The binder covers a mostly helical surface of PhoU, the phosphate-specific transport system accessory protein. Leucine, isoleucine and alanine side chains form a nonpolar patch there, accompanied by charged residues, a short loop and aromatic residues from near the C-terminus. The binder is an 86-residue miniprotein that lays two helices against this surface.

Target sequence: MLRSNFEKDLNKLHVDLDKMCHLVILSIENCIAAFKSGDRDLCRDILAGDKVINDMERTIEARCLSLILKQQPIASDLRNVSTALKVVTDLERIGDQGADIAEILLETDVKSPYKMVEHIPNMAVLARDMVKGAIEAFHEHDLKKTKEIKKMEDKMDGLFEEVKVELVQIVKEAADNIDIVINFLMIAKYFERIGDHAVNICEWVEFNQTGTVDNYRLI

Starting binder sequence: SNGGGGSEDDKEKLKEIIKLLERVMKKFEIIIKNATKKVNDLEEIKKKGEITEDQEEELFQNKKLLYFALMLYDHVLRLYKKALAQ

Computed backbone of the complex, before any changes:
């Protein structure tokens, strides 16, 4: 296999990865909009988008494996492939969380859920910003950005505590609210998990930049 | 249902995925075996105080190759187990 064909395959990998990142961000943005509006068609769009994200994970994995088979890989090739596969795993998990949120929203019979739980939209926006920042850090190898994103965990924890206080009050006002409270708690937990996956991406970026300092960072 | 063609196509795709994963695993097993031997041989030279600068660079490159090959092997093995469970 000629090295020029390998570089063409790497470019296709980067294009596919960029597309997957876009779809993941769109999924989170659509979750925010669906939570605010109660739009059921938007929830169905999120579910359809997750199928595309899952297909892109498989495409990227196949491309990475094909690259390994086509040539004798050097350490930098394996580092790049391992980083891409780890990031793609977290991106697919974020897509799964978005789909889980959409499924709960389809089961929820409240038109303006954000009016009942003010801090869930705040968690959702923070999760989106964490994912966008993690993706930027991955593309740019930006270790300052990874530290910034990891600090946002403290803010996410604080918002989740505020959501739990809001949910307790809703149950105290009427015990009939328990089913909706369970749904809102699950939605909040899924946004918190989306943030966790952004932190995982940051940790992969940090590991590949610092864990191999003597041989990779200097090059 | 009597949609056997779809189920047969899915089974054939799964078989091809499993074969791909087995080929990749075999390639990594060879890479890991060769890098492990090279690291062990060079570490023995280093313990004797006889290692050259070129050999020390070779040691570092093989350690890095081994590290990433093991990480990728673990990832591929996970994909393989997932495919077999379907």
């Amino acid at each position: 296999m000629l090295r020029s064909n390998f570089e063409k395959d790497l470019n296709k990998l980067h294009v596919d990865l960029d597309k997957m990142c876009h779809l993941v961000i769109l999924s989170i943005e659509n979750c925010i909009a669906a939570f605010k509006s109660g739009d059921r068609d938007l929830c169905r769009d999120i579910l359809a988008g997750d199928k595309v994200i899952n297909d892109m994970e498989r495409t990227i994995e196949a491309r990475c494996l094909s690259l390994i088979l086509k040539q004798q890989p050097i350490a930098s090739d394996l580092r790049n492939v391992s980083t891409a596969l780890k990031v793609v795993t977290d991106l697919e998990r974020i897509g799964d969380q978005g789909a889980d949120i959409a499924e709960i929203l389809l089961e929820t019979d409240v038109k303006s859920p954000y009016k009942m739980v003010e801090h869930i939209p705040n968690m959702a926006v923070l999760a989106r910003d964490m994912v966008k920042g993690a993706i930027e850090a991955f593309h740019e190898h930006d270790l300052k950005k990874t530290k910034e994103i990891k600090k946002m965990e403290d803010k996410m924890d604080g918002l989740f505590e505020e959501v739990k206080v809001e949910l307790v009050q809703i149950v105290k006002e009427a015990a009939d609210n328990i089913d909706i409270v369970i749904n809102f708690l699950m939605i909040a937990k899924y946004f918190e998990r989306i943030g966790d996956h952004a932190v995982n991406i940051c940790e992969w970026v940090e590991f590949n930049q610092t864990g191999t300092v003597d041989n990779y960072r200097l090059i | 249902s009597n949609g056997g063609g779809g189920s047969e196509d899915d089974k054939e795709k799964l078989k091809e995925i499993i074969k791909l994963l087995e080929r990749v695993m075999k390639k990594f097993e060879i890479i890991i075996k060769n890098a492990t031997k090279k690291v062990n041989d060079l570490e023995e030279i280093k313990k004797k105080g006889e290692i050259t600068e070129d050999q020390e660079e070779e040691l570092f490159q093989n350690k890095k190759l081994l590290y990433f090959a093991l990480m990728l092997y673990d990832h591929v093995l996970r994909l393989y187990k997932k495919a077999l469970a379907q």

All structures and effects on binding here are computed from a model's assessment of the interface, not measured. Each round changes the baseline, the best design so far, and is compared with it.

## Round 1: K27M

K27M, in the binder's first helix, is predicted to weaken binding. The lysine rests against target I68 and L69 and hydrogen-bonds to the target backbone at I68, L69 and Q71. Methionine has similar reach but cannot donate those bonds, a likely reason for the loss. The variant has no reliable modelled placement and is dropped.

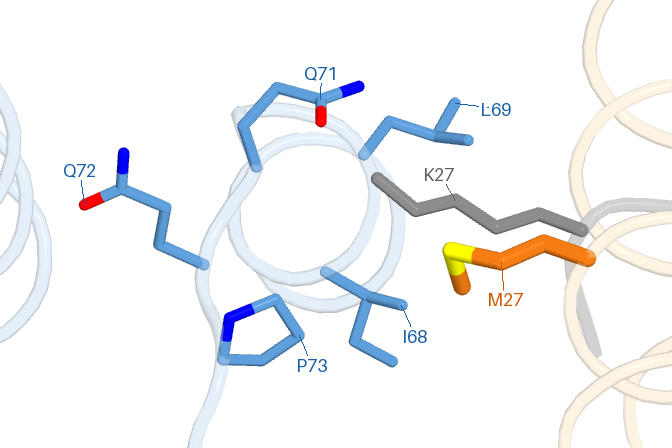
K27M, with the old side chain in gray, the new one in orange, and target I68, L69, Q71, Q72 and P73 in blue. Throughout, dashed lines are the polar contacts of just the one model drawn; some don't hold up in repeat predictions, and the text doesn't count them.

## Round 2: L72F and R78E

With L72F and R78E in the second helix, predicted binding is essentially unchanged. Phenylalanine keeps the leucine's contacts with target L78, V81 and S82 and adds I68 and L85. R78E removes a positive charge from beside target K86, but the glutamate finds no lasting partner. These apparent gains bring no net advantage, and the baseline stays.

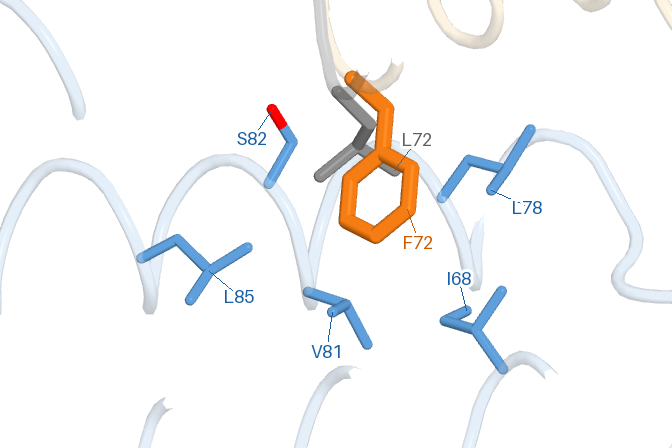
L72F beside target I68, L78, V81, S82 and L85.

## Round 3: I31K and H75Y

The pairing of I31K and H75Y is computed to be strongly unfavorable. In the baseline, I31 on the first helix meets target P73, and H75 on the second meets target L85. The variant cannot be placed with confidence. Either a charge beside the proline or a larger ring beside the leucine could be responsible.

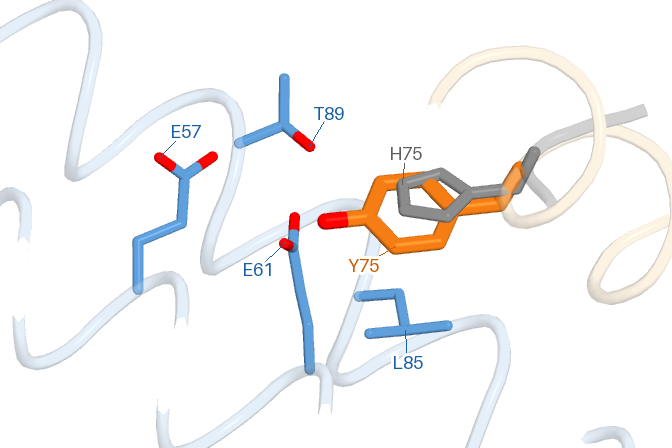
H75Y, overlaid on the baseline's pose, with target E57, E61, L85 and T89.

## Round 4: K27V and H75L

A variant carrying K27V and H75L underperforms in silico. Valine's side chain cannot reproduce the lysine's hydrogen bonds to the target backbone, while leucine replaces a polar ring next to target L85. The loss fits round 1, although the binding geometry is uncertain and either change may contribute.

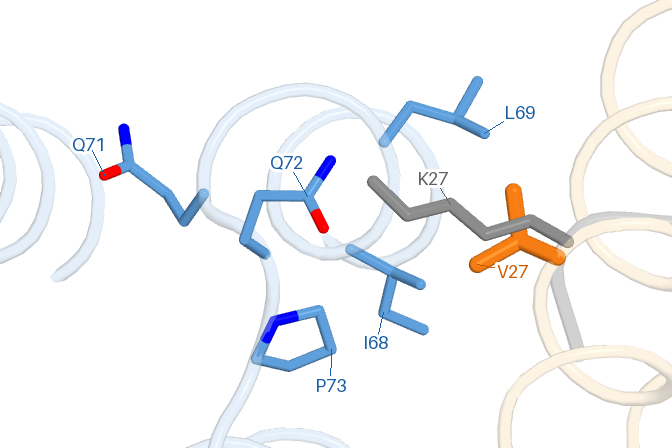
K27V near target I68, L69 and Q71 to P73.

## Round 5: K27H and F60S

Predicted binding is reduced by K27H with F60S. Binder F60, in the second helix, has no consistent target contact to lose, which casts suspicion on position 27. Histidine can donate hydrogen bonds but may be too short to reach the target backbone around L69 and Q71. No dependable model of the complex is available to check this.

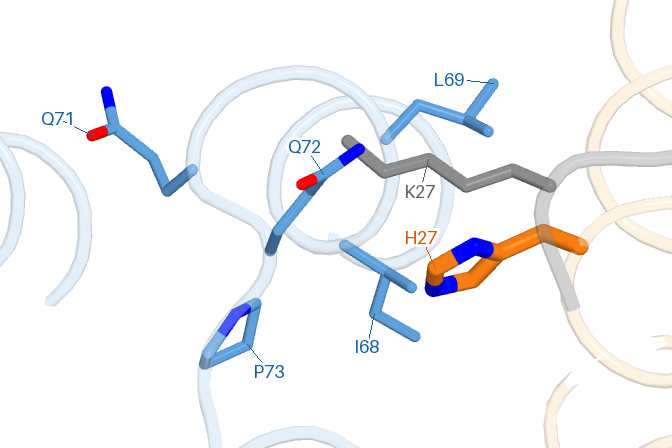
K27H alongside target I68, L69 and Q71 to P73.

## Round 6: I17Y and K64L

Together, I17Y and K64L are predicted to strengthen binding. On the first helix, I17 has no regular partner, whereas tyrosine reaches target E61 and hydrogen-bonds to it. On the second, position 64 trades lysine's contact with target Y216 for leucine's with A75, a natural nonpolar match. Either could supply the gain, and both enter the baseline.

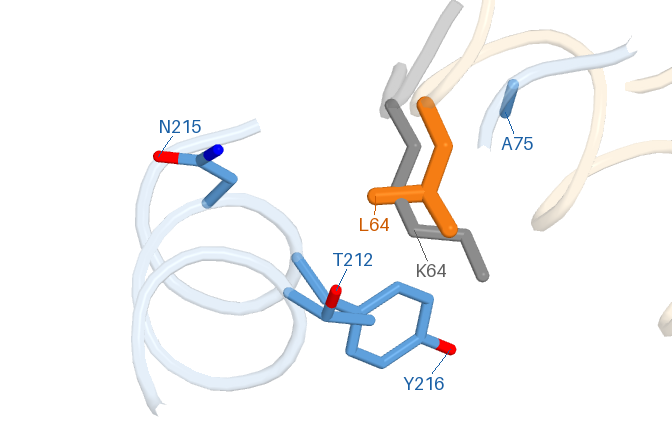
K64L with target A75, T212, N215 and Y216.

## Round 7: R23K and K27Q

R23K plus K27Q underperforms the new baseline in silico. Both first-helix positions still lean on target L69, but the hydrogen bond from position 27 to the backbone of target Q71 disappears. Neutral, shorter glutamine seems a poor stand-in for lysine, though R23K may share the blame. Binder F60 and L65 also lose touch with target Y216 and I74, respectively.

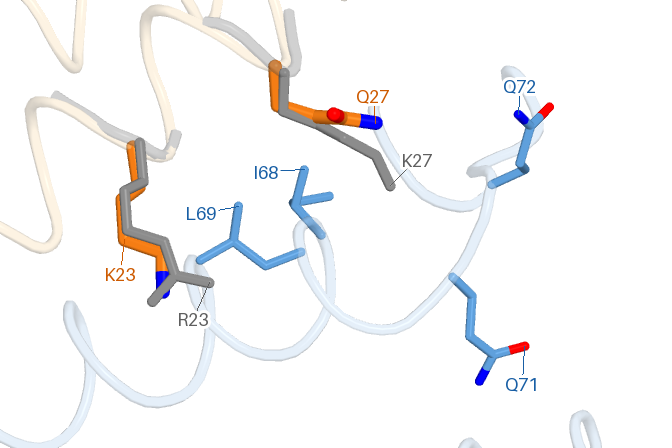
K27Q and R23K facing target I68, L69, Q71 and Q72.

## Round 8: Y17D and L20S

Y17D with L20S is predicted to weaken binding greatly. In the baseline, these first-helix residues provide the hydrogen bond to target E61 and a contact with target A62. Aspartate may be repelled by that glutamate, and serine offers the alanine little nonpolar surface. Both are inferences, since the variant's position on PhoU is unresolved.

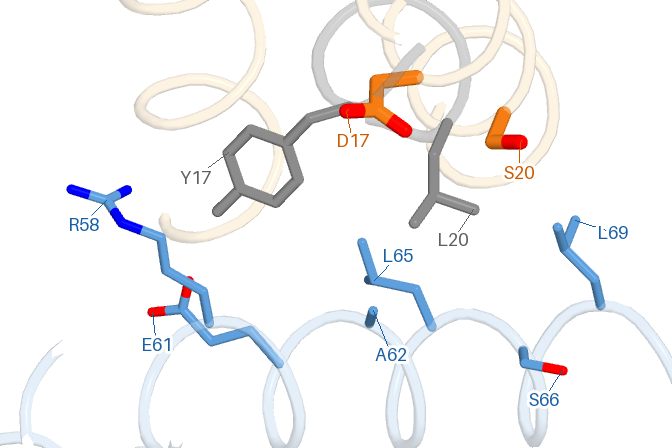
L20S and Y17D opposite target R58, E61, A62, L65, S66 and L69.

## Round 9: Y67S and A69L

The second-helix changes Y67S and A69L are computed to be unfavorable. Binder Y67 lies against target F207 and I219, while binder A69 only grazes target L78. Serine probably gives up useful aromatic packing, and leucine may not fit where alanine does. The modelled complex is too uncertain to show new contacts.

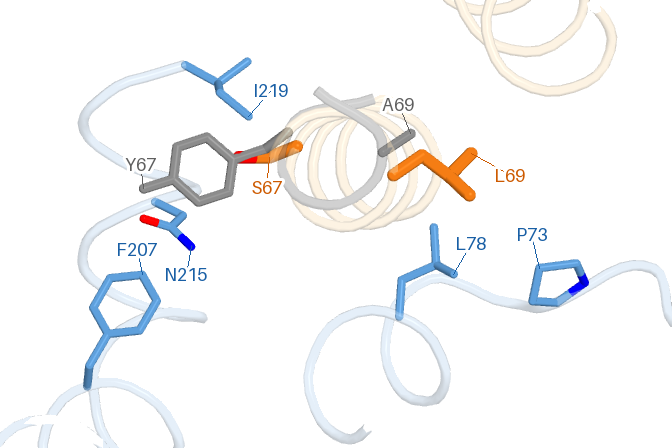
Y67S and A69L, overlaid on the baseline's pose, with target P73, L78, F207, N215 and I219.

## Round 10: F60W

Predicted binding is about the same after F60W. The larger ring meets target I219 in place of Y216, while binder K63 loses its own contact with I219. Despite some new packing elsewhere, this looks like an exchange of comparable interactions, and the baseline keeps F60.

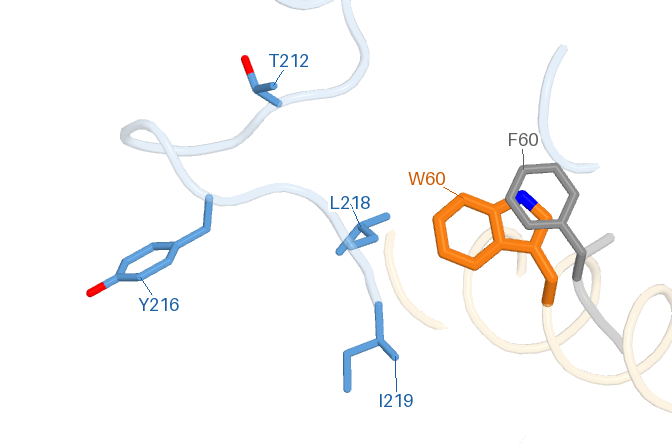
F60W near target T212, Y216, L218 and I219.

## Round 11: Y17E and Q61V

Predicted binding is sharply reduced by Y17E and Q61V. Binder Q61, on the second helix, merely brushes target A75, whereas binder Y17 hydrogen-bonds to target E61. As in round 8, an acid at position 17 accompanies a large loss and no trustworthy placement. Repulsion from target E61 would fit both results, but neither round tests it alone.

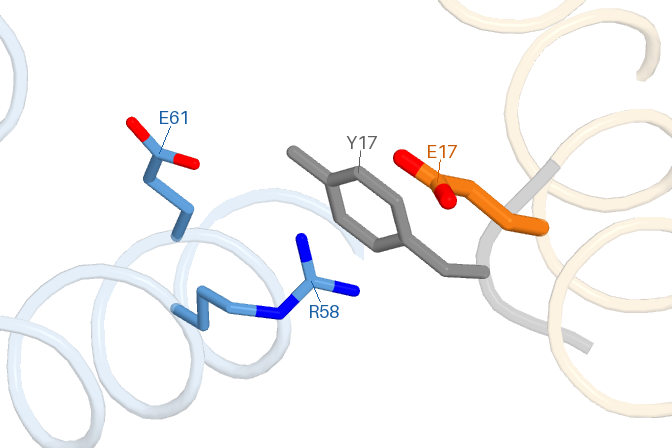
Y17E next to target R58 and E61.

## Round 12: F68I

F68I, in the middle of the second helix, underperforms in silico. Isoleucine touches the same target residues as phenylalanine: L78, R79 and F207. Surrounding contacts shift, with binder L64 gaining target R79 and G211 and binder L72 losing target V81. A broad, flat ring may fill this space better than a smaller branched chain.

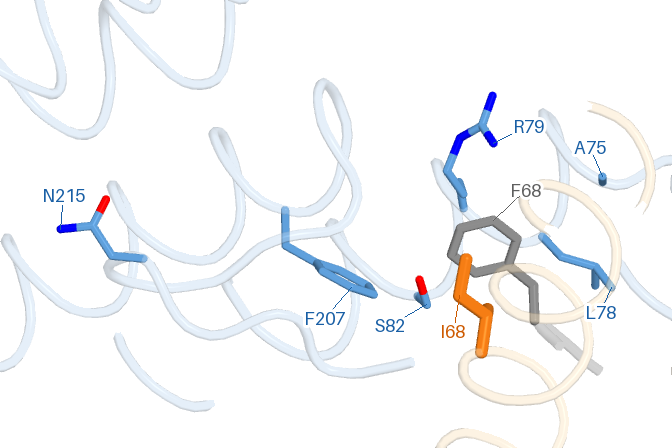
F68I among target A75, L78, R79, S82 and F207.

## Round 13: L20F

L20F is predicted to strengthen binding by a wide margin. Leucine at this first-helix position reaches only target A62. Phenylalanine keeps that contact and extends across target L65, S66 and L69, probably burying more of the helix's largely nonpolar face. As the sole change, it earns the credit and joins the baseline.

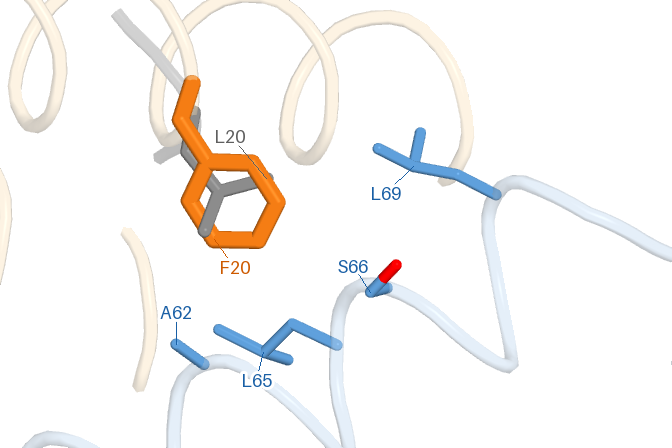
L20F against target A62, L65, S66 and L69.

## Round 14: F28V and A35Y

Combining F28V and A35Y in the first helix is computed to be favorable. Binder F28 sits against target I68 and L78, while valine only skims I68. Position 35 goes from no steady contact to glancing ones with target A75 and L78.

These local contacts do not explain the gain. The second helix may settle differently, since binder L64 gains target F207 and G211, and binder F68 exchanges target L78 for S82. Both changes are carried forward.

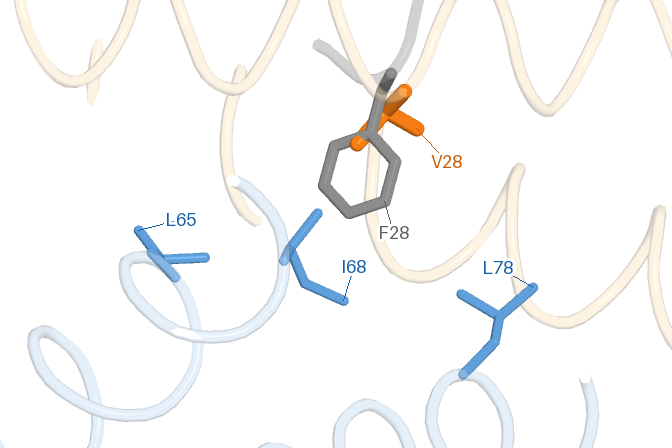
F28V with target L65, I68 and L78.

## Round 15: L72V and V76Y

The variant with L72V and V76Y underperforms badly in silico. On the second helix, position 72 switches from target I68 to S82. Tyrosine at 76 keeps valine's contact with target L65, adds L85 and hydrogen-bonds to the target backbone at E61 and L65. Its bulk may disturb the fit, as binder F20 loses target S66, or the shorter side chain at 72 may be costly. New hydrogen bonds do not guarantee a better design.

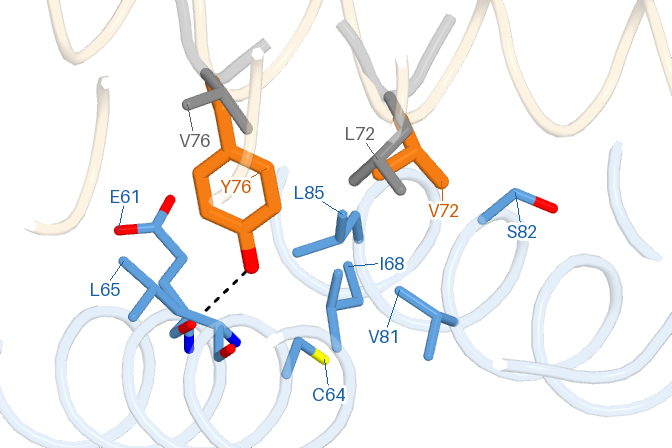
L72V and V76Y amid target E61, L65, I68, S82 and L85.

## Round 16: K27Y and Y35V

K27Y with Y35V leaves predicted binding roughly unchanged. In this baseline, K27 makes only faint contact with target I68, L69 and the adjoining loop, so replacing it may cost less than before. Tyrosine packs against target I68 and Q72, and binder Q61 gains a hydrogen bond to target R79, while valine at 35 has no stable partner. Gains and losses may cancel, and neither change is kept.

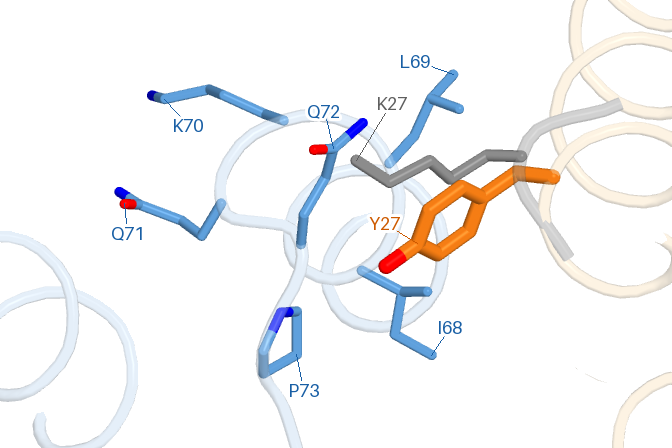
K27Y beside the target stretch from I68 to P73.

## Round 17: L79N

L79N, late in the second helix, is predicted to weaken binding. Leucine rests on target E61, presumably along the carbon portion of that residue, and the polar asparagine hardly reaches it. Binder H75 also loses target L85. A charged target residue can still offer useful surface to a nonpolar partner.

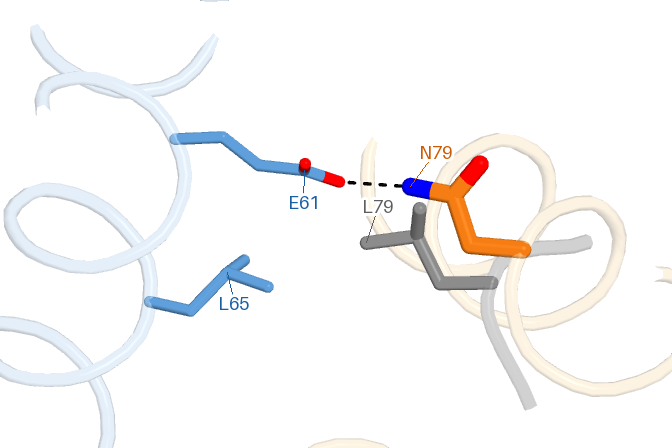
L79N near target E61 and L65.

## Round 18: V24I

V24I is computed to be unfavorable. Both side chains contact target L65 and L69 from the first helix, so the contacts offer no explanation. The added carbon may crowd a site that valine and the nearby binder F20 already fill.

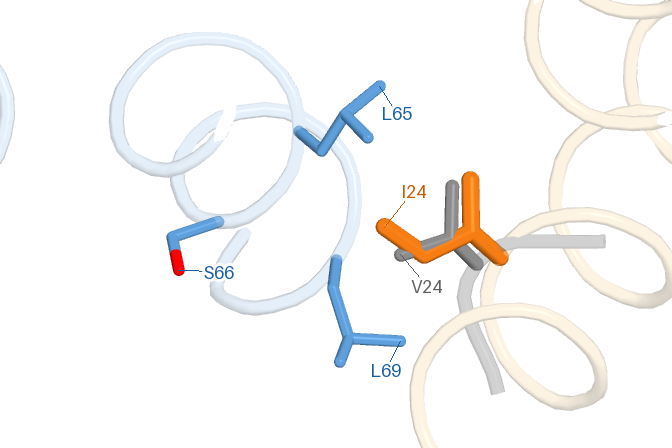
V24I against target L65, S66 and L69.

## The resulting design

The best design is the baseline set in round 14. It carries I17Y, L20F, F28V, A35Y and K64L, far outperforms the start in silico, and has a confidently modelled interface.

Final binder sequence: SNGGGGSEDDKEKLKEYIKFLERVMKKVEIIIKNYTKKVNDLEEIKKKGEITEDQEEELFQNKLLLYFALMLYDHVLRLYKKALAQ

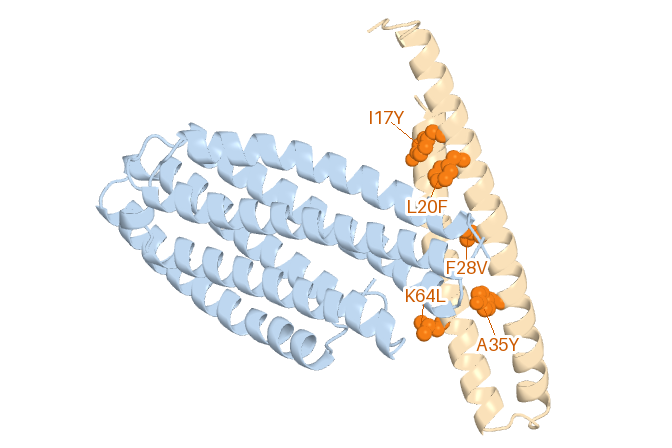
The final complex, with PhoU in pale blue, the binder in pale orange and the side chains that differ from the start as orange spheres.

## What PhoU asks of a binder

On the first helix, the predictions favor closely fitted packing over target L65 and L69. An aromatic F20 gives the clearest single gain, supported by a compact V24 and by R23 lying against target L69. Y17 with L64, and V28 with Y35, are favored as pairs, although the hydrogen bond from Y17 is not among the final design's main contacts. Lysine is preferred at 27 while it can bond to the target backbone.

On the second helix, the predictions favor aromatic and aliphatic side chains. Binder L64, Y67 and F68 gather around target F207, binder L65 meets target A75 and R79, and binder M71 meets target K86 and W204. Further along, binder L72, V76 and L79 cover target I68, L65 and E61, respectively. Binder H75 adds a polar anchor, hydrogen-bonding to target E61 while touching L85. Binder K82 remains near the like-charged target R58, a possible repulsion that no round tests.

The single changes to avoid are methionine at 27 where lysine holds the backbone, isoleucine at 24 or 68, and asparagine at 79. With less certainty, because they come in pairs, the predictions also disfavor an acid at 17, serine at 20 or 67, lysine at 31, valine at 72, and tyrosine at 75 or 76.